# Reading a nanobody interface on a glyoxalase

The starting design is a nanobody whose three binding loops, CDR1, CDR2 and CDR3, rest on a largely helical patch of a Reichenbachiella glyoxalase, possibly one domain of the full protein.

Target sequence: MVELRPEIPVATTRRSGEAERFQNGIIRPIVKLQHELVMALVAKEKTFELAVVHAPNKEEYRNRIGIWLQKRPKIKNQLLGVIVGMMTLEELSGYHLHYNEYNKRIIQILVTRIADTLYKVVV

Starting nanobody: QVQLQESGGGLVQAGGSLRLSCAASGSISDMFLAGWYRQAPGKQREFVAISGNFGTYYAGSVKGRFTISRDNAKNTVYLQMNSLEPEDTAVYYCNVVTTTGGYWGQGTQVTVSA

Here is the predicted structure of the unmutated complex.
């Protein structure tokens, strides 16, 4: 009885650890690989330019890009496809086990990467 | 990777003109936003003018007096500032955004005397 209780929390923790390993081992390396393509795609969208022009700081870039993607499912799905399309079939199977969670993580990573690119302090 | 060199700042009397230049070390065809911000002492940095792929954008306080342009062959962005006022006194920063990064210049001082 008591042993079932620890396993349930541990299984939940193991699932969270699995998601972090998938994100850090698969998603982030693919996002880095696809960086130039991602930036080229968003830079060709007039609505992207309007959303981000004269944003005053990195936090505001991130917020405006997040909202922009929420309102643009075609572009959002295109960017997801750019990332998912670089997965192996085994990785794709893992991605589909937690589809909604991994899509949220991919979008958050993309938003942060785009914002960091647009707001970069050159010393 | 990308370096920006600003020039053209200085001291000018009210009503005068200055032309700021910002030379980028990378290809300007890679730039989708290029423009100018300014910061006066004790104030927040503010947007002045930006040249994008789809439009040209000006702060209301400079519209009609300032003109942004760019020369892709020279990798250079210009800000023509006419009818200068003492309130335009600030450090002017070039900002260039490319598909590989967004970059800032070190700034050039513009001082407009009464």
């Amino acid at each position: 009885m008591v042993e079932l209780r620890p396993e349930i929390p541990v299984a939940t923790t193991r699932r969270s650890g699995e998601a972090e390993r998938f994100q850090n081992g698969i998603i982030r390396p693919i996002v880095k690989l696809q960086h130039e393509l991602v930036m080229a795609l968003v830079a060709k969208e007039k609505t992207f330019e309007l959303a981000v022009v004269h944003a005053p700081n990195k936090e505001e870039y991130r917020n405006r890009i997040g909202i922009w993607l929420q309102k643009r499912p075609k572009i959002k799905n295109q960017l997801l496809g750019v990332i998912v399309g670089m997965m192996t079939l085994e990785e794709l199977s893992g991605y589909h086990l937690h589809y909604n969670e991994y899509n949220k993580r991919i979008i958050q990573i993309l938003v942060t990467r785009i914002a960091d690119t647009l707001y970069k302090v050159v010393v | 990777q990308v370096q920006l060199q600003e020039s053209g700042g200085g001291l000018v009397q009210a009503g005068g003109s200055l032309r700021l230049s910002c030379a980028a070390s990378g290809s300007i065809s890679d730039m989708f936003l290029a423009g100018w911000y300014r910061q006066a002492p004790g104030k927040q940095r503010e947007f002045v003018a930006i040249s994008g792929n789809f439009g040209t954008y000006y702060a209301g306080s400079v519209k009609g007096r300032f003109t942004i342009s760019r020369d892709n062959a020279k990798n250079t962005v210009y800000l023509q500032m006419n009818s200068l006022e003492p309130e335009d006194t600030a450090v002017y920063y070039c900002n260039v955004v490319t598909t590989t990064g967004g970059y800032w210049g070190q700034g050039t001082q513009v001082t407009v005397s009464a």

Numbering runs sequentially along each chain, without an antibody scheme. In CDR1, Phe32 lies against target Ala43, Phe48 and Leu118. In CDR2, the backbone of Asn53, Phe54 and Gly55 hydrogen-bonds to target Glu49, as does Tyr57. CDR3 reaches target His35, Met39, Thr117 and Leu118.

Every structure and outcome here is a computer prediction, with nothing measured in the laboratory. Each trial makes its swaps in the running best, initially the starting nanobody, and is compared with it.

## Trial 1

Q: What happens with threonine in place of Gly52, phenylalanine in place of Val97 and leucine in place of Gly102?

A: Predicted binding is greatly reduced, and no reliable pose emerges. Val97 ordinarily rests on target Leu118, and Gly102 pairs backbone to backbone with target Thr117. All three swaps add bulk, so crowding is plausible.

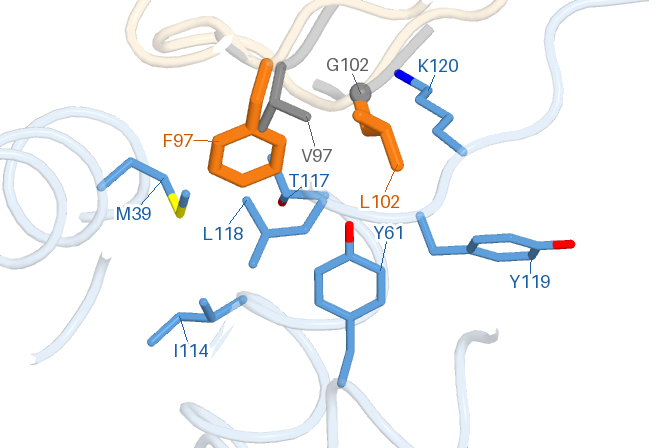
Phenylalanine at 97 and leucine at 102, overlaid on the earlier pose near target Thr117 and Leu118, with old side chains gray, new ones orange and target residues blue. Throughout, dashed lines are the polar contacts of just the one model drawn; only those that persist from model to model count as bonds in the text.

## Trial 2

Q: How about leucine in place of Tyr57 and arginine in place of Gly101?

A: The variant ranks far lower and cannot be placed with confidence. Leucine cannot supply Tyr57's hydrogen bond to target Glu49, while arginine adds length and charge where glycine grazes target Thr117. Either could be responsible.

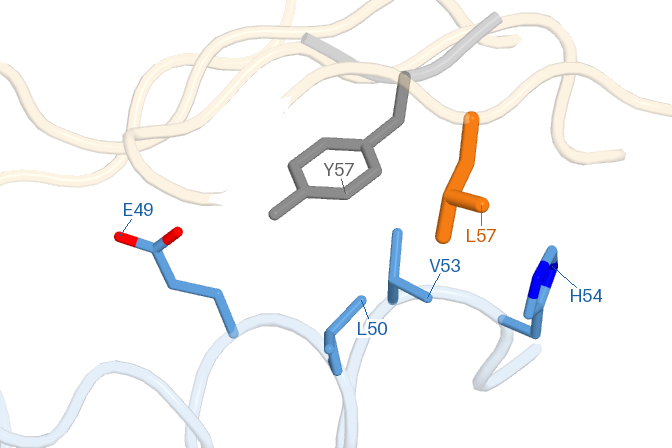
Leucine at 57 with target Glu49, Leu50, Val53 and His54.

## Trial 3

Q: What follows from alanine in place of Gly52, tyrosine in place of Gly102 and phenylalanine in place of Tyr103?

A: Binding is predicted to be much weaker, with the pose uncertain. Tyr103 only brushes target Lys120, so the lost glycines, beside target Glu49 and Thr117, seem likelier culprits. Glycine permits backbone shapes that other residues resist.

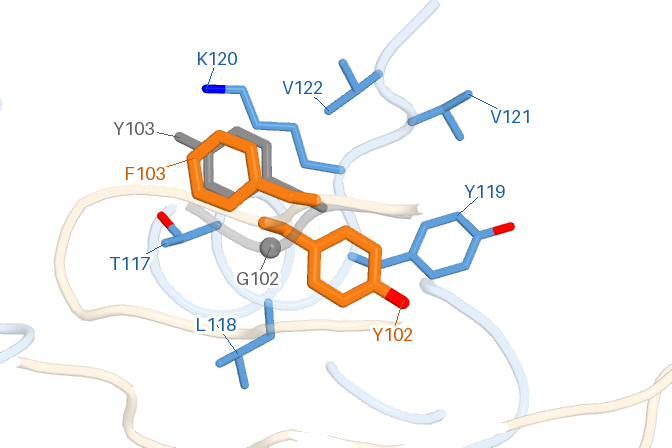
Tyrosine at 102 and phenylalanine at 103, overlaid on the earlier pose near target Thr117 and Lys120.

## Trial 4

Q: What of glutamine in place of Ile50, tyrosine in place of Val97 and tryptophan in place of Tyr103?

A: These swaps are expected to hurt badly, leaving no dependable pose. Glutamine makes the side chain facing target Val53 and His54 polar, and a ring at 97 may again be too large beside target Leu118.

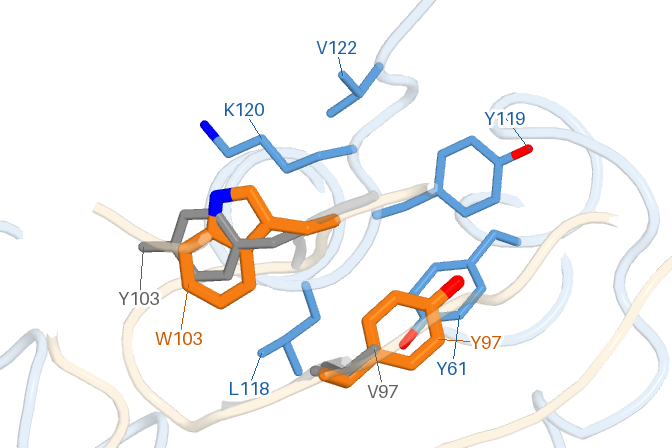
Tyrosine at 97 and tryptophan at 103 near target Leu118 and Lys120.

## Trial 5

Q: What happens with tyrosine in place of Phe54, serine in place of Gly55 and glycine in place of Tyr103?

A: Predicted binding is improved, and this becomes the running best. Tyr54 keeps a ring against target Lys44, Lys46 and Glu49 and adds a hydrogen bond to that lysine 44 backbone. Ser55 preserves the backbone bond to target Glu49, while Gly103 makes no lasting contact. The nanobody shifts, bringing Leu33 and Asn95 onto target Lys120.

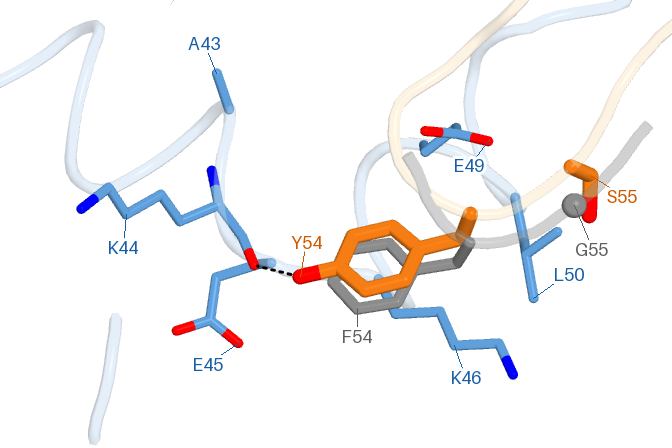
Tyrosine at 54 and serine at 55 beside target Lys44, Lys46 and Glu49.

## Trial 6

Q: How does the design fare with asparagine in place of Phe32, serine in place of Tyr54 and lysine in place of Thr100?

A: It underperforms severely in silico, without a trustworthy pose. Small polar groups replace the rings covering target Ala43, Phe48 and Leu118 and target Lys44 and Lys46. That probably outweighs any attraction between the new lysine and target Glu36.

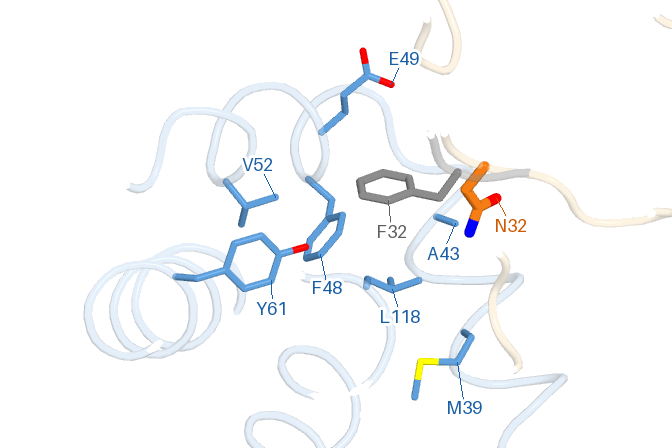
Asparagine at 32, overlaid on the earlier pose near target Ala43, Phe48 and Leu118.

## Trial 7

Q: What about alanine in place of Ile50, arginine in place of Tyr54 and asparagine in place of Ser55?

A: The ranking falls steeply, and placement is uncertain. Alanine shortens the side chain touching target Val122. Arginine puts a positive charge where the ring meets target Lys44 and Lys46, which may repel it.

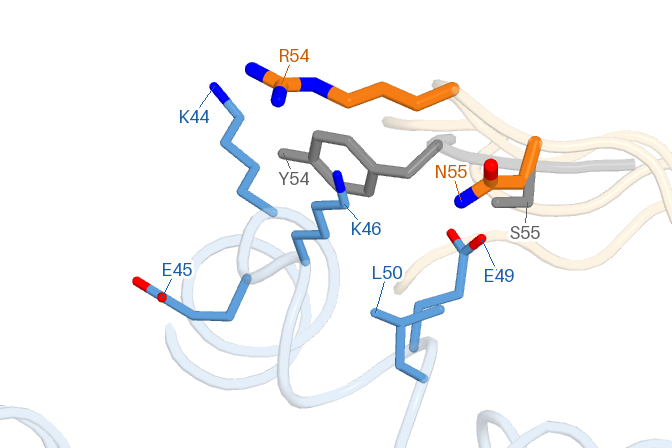
Arginine at 54 and asparagine at 55, overlaid on the earlier pose near target Lys44, Lys46 and Glu49.

## Trial 8

Q: What results from phenylalanine in place of Tyr54 and glycine in place of Ser55?

A: The variant is predicted to bind more weakly. The hydrogen bond to the target Lys44 backbone goes, and the nanobody shifts, withdrawing Leu33, Tyr37 and Asn95 from target Lys120. Since Gly103 remains, the 54 and 55 pair appears to matter to trial 5's gain.

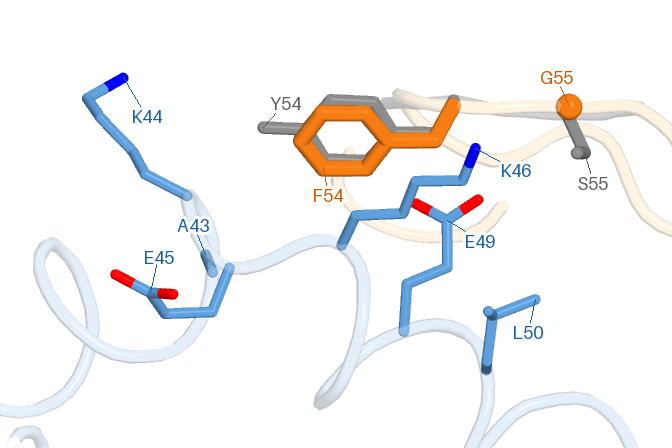
Phenylalanine at 54 and glycine at 55 beside target Lys44 and Glu49.

## Trial 9

Q: What happens with serine in place of Phe32, phenylalanine in place of Tyr54 and serine in place of Thr99?

A: Predicted binding drops sharply, and no convincing pose forms. Position 54 keeps a ring, so suspicion falls on the serines, which offer less nonpolar surface to target Ala43 and Leu118 at 32, and to target Met39 and Ala40 at 99.

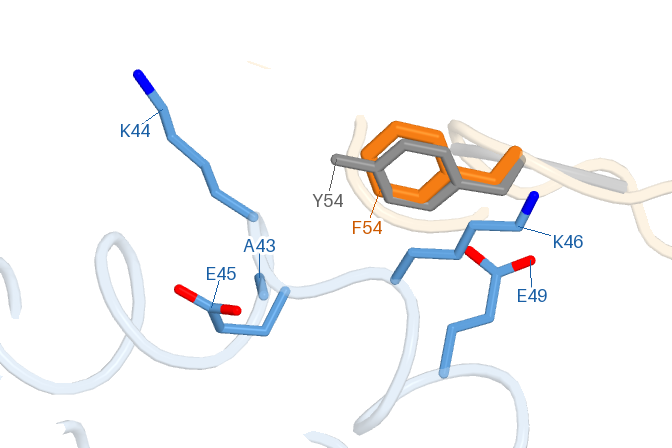
Phenylalanine at 54, overlaid on the earlier pose near target Lys44, Lys46 and Glu49.

## Trial 10

Q: How about serine in place of Tyr54, arginine in place of Ser55 and asparagine in place of Thr99?

A: This ranks far lower, with its position unresolved. The ring against target Lys44 and Lys46 disappears, and a more polar residue faces target Met39. An arginine near target Glu49 apparently cannot compensate.

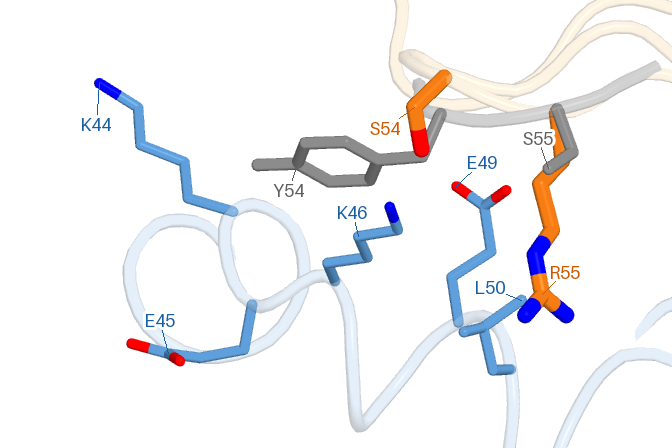
Serine at 54 and arginine at 55, overlaid on the earlier pose near target Lys44 and Glu49.

## Trial 11

Q: What follows from phenylalanine in place of Leu33, phenylalanine in place of Tyr54 and tyrosine in place of Gly103?

A: The variant outperforms the running best in silico and replaces it. Phe33 reaches target Glu49 as well as Lys120, where leucine meets only the lysine. Phe54 keeps the ring packing without the hydroxyl's bond, and Tyr103 has no stable contact. Broader coverage at 33 is a plausible, though unisolated, cause.

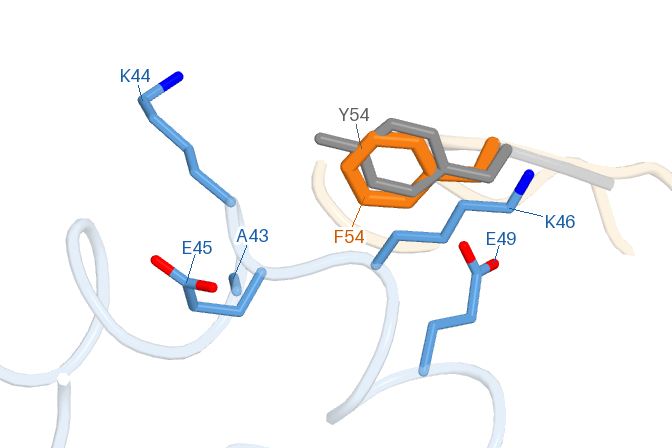
Phenylalanine at 54 against target Lys44, Glu45, Lys46 and Glu49.

## Trial 12

Q: What of tryptophan in place of Asp30, tyrosine in place of Val97 and asparagine in place of Gly102?

A: Predicted binding is heavily reduced. Trp30 touches target Ala40 but forfeits aspartate's salt bridge to target Lys44, and Asn102 loses a faint touch on target Thr117. Tyr97 actually adds packing on target Tyr119 and Lys120 and a hydrogen bond to the former's backbone, so extra contacts alone are no guide.

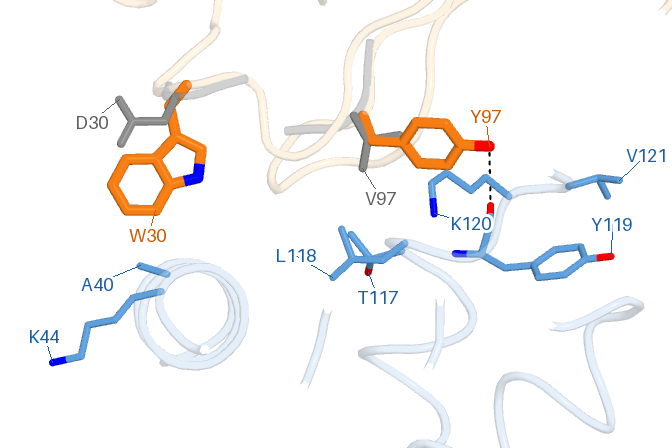
Tyrosine at 97 and tryptophan at 30 with target Ala40, Lys44 and Leu118 to Lys120.

## Trial 13

Q: What happens with valine in place of Phe32 and tyrosine in place of Thr99?

A: The design is predicted to bind more tightly and becomes the running best. Val32 keeps target Ala43 and Leu118 but releases target Met39 and Ala40. Tyr99 covers both, along with target Glu36, and retains the backbone bond to target His35. The swaps may be complementary, one making room for the other.

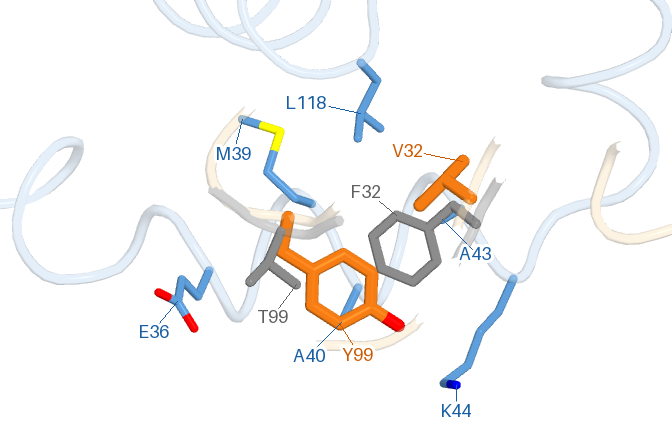
Tyrosine at 99 and valine at 32 with target Glu36, Met39, Ala40, Ala43 and Leu118.

## Trial 14

Q: How does it fare with tyrosine in place of Ile50, glycine in place of Phe54 and aspartate in place of Tyr57?

A: It ranks far lower. Tyr50 gains a hydrogen bond to target Glu49, but Gly54 abandons target Lys44 to Lys46, and Asp57 merely skims target His54, losing target Glu49 and Val53. One new bond seems poor compensation for two rings.

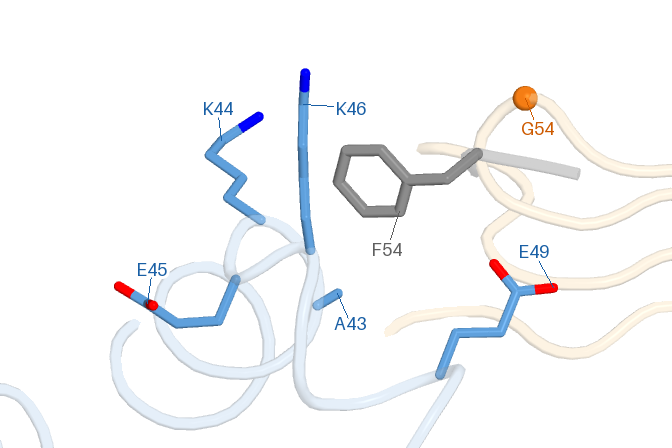
Glycine at 54 near target Lys44, Glu45, Lys46 and Glu49.

## Trial 15

Q: What about tryptophan in place of Val32, tyrosine in place of Gly52 and isoleucine in place of Asn53?

A: Much weaker binding is predicted. Trp32 spreads onto target Met39 and Ala40 while Tyr99 loses the methionine, suggesting competition for space. Tyr52 leans on target Glu49 as Tyr57 leaves it, and Ile53 cannot make asparagine's hydrogen bond to the target Ala43 backbone.

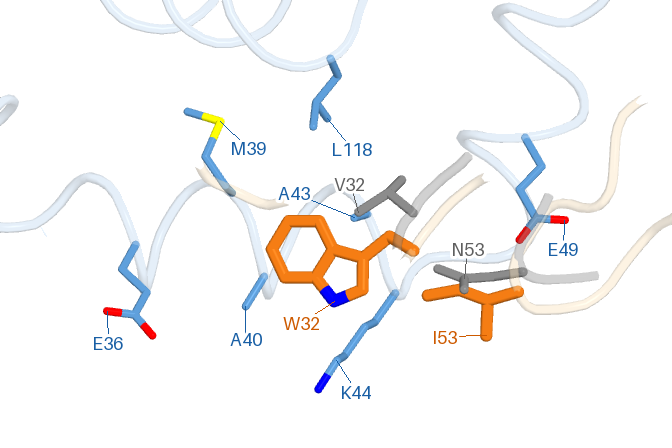
Tryptophan at 32 and isoleucine at 53 with target Met39, Ala43, Lys44 and Glu49.

## Trial 16

Q: What results from glycine in place of Asn53, isoleucine in place of Val97 and phenylalanine in place of Tyr99?

A: The set is expected to hurt. Ile97 extends to target Lys120, but Gly53 gives up the bond to target Ala43, and Phe99 no longer reaches target Glu36. Either loss could contribute.

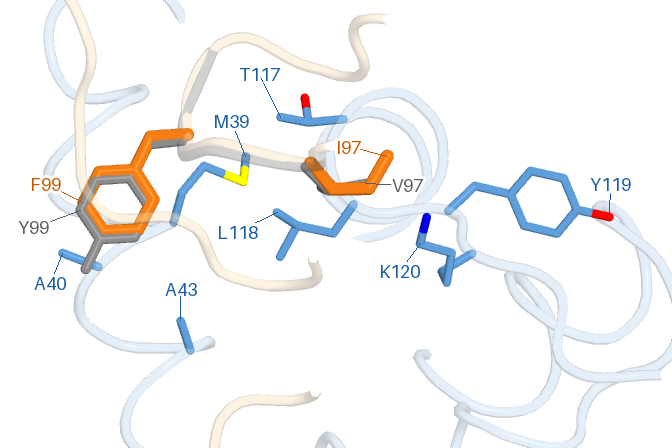
Phenylalanine at 99 and isoleucine at 97 with target Met39, Ala40, Leu118 and Lys120.

## Trial 17

Q: What happens with phenylalanine in place of Tyr99 and glutamate in place of Thr100?

A: Predicted binding is reduced. Phe99 again misses target Glu36, and Glu100 brings a negative charge close to that same glutamate, which threonine only grazes. Repulsion and lost packing may both play a part.

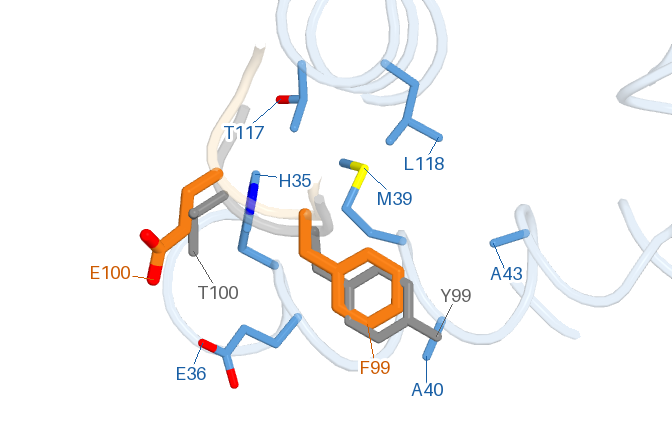
Phenylalanine at 99 and glutamate at 100 near target His35, Glu36 and Met39.

## Trial 18

Q: How about glycine in place of Phe33 and aspartate in place of Ser55?

A: The variant underperforms by a wide margin in silico. Gly33 loses target Lys120, and the nanobody shifts, pulling Trp104 off target Val121. Asp55 forms a backbone bond to target Glu49, though its charge may be unwelcome there.

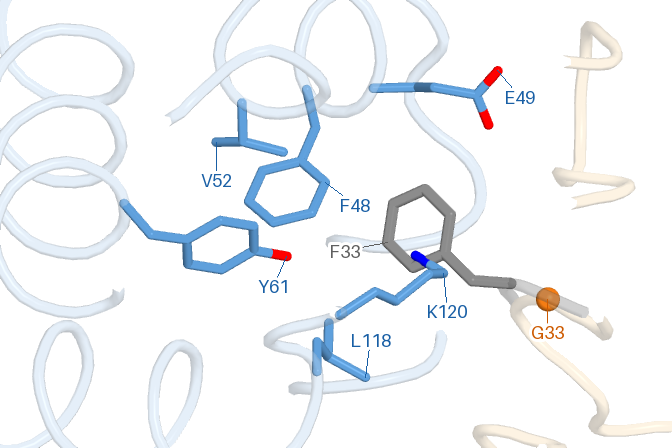
Glycine at 33 near target Phe48, Glu49 and Lys120.

## What this target wants

The best design overall comes from trial 13 and ranks far above the start, with a confidently predicted interface. It carries Val32, Phe33, Ser55 and Tyr99.

Final nanobody: QVQLQESGGGLVQAGGSLRLSCAASGSISDMVFAGWYRQAPGKQREFVAISGNFSTYYAGSVKGRFTISRDNAKNTVYLQMNSLEPEDTAVYYCNVVTYTGGYWGQGTQVTVSA

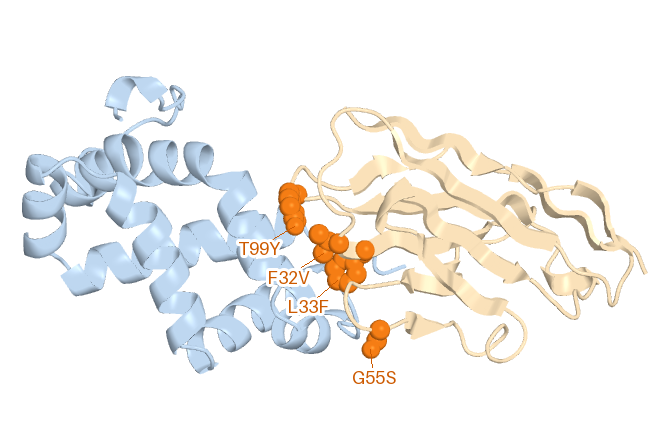
The final complex, with the target pale blue, the nanobody pale orange and side chains that differ from the start as orange spheres.

Because swaps come in groups, single-position preferences are inferences. In CDR1, the predictions favor a nonpolar residue at 32 against target Ala43 and Leu118, compact when paired with Tyr99, and phenylalanine at 33 against target Lys120.

In CDR2, they favor an aromatic ring at 54 along target Lys44 to Lys46, serine at 55, and Tyr57 across target Glu49, Val53 and His54. Asn53 bonds to the target Ala43 backbone, and the backbone of 53 and 54 holds target Glu49.

In CDR3, they favor a small valine at 97 on target Leu118 and tyrosine at 99 over target Glu36, Met39 and Ala40. Framework Tyr37 and Trp104 meet target Val121.

The predictions disfavor variants that put small polar residues at 32, strip the rings from 33, 54 or 57, add a ring at 97, replace Gly52 or Gly102, or bring acidic side chains near target Glu36 or Glu49.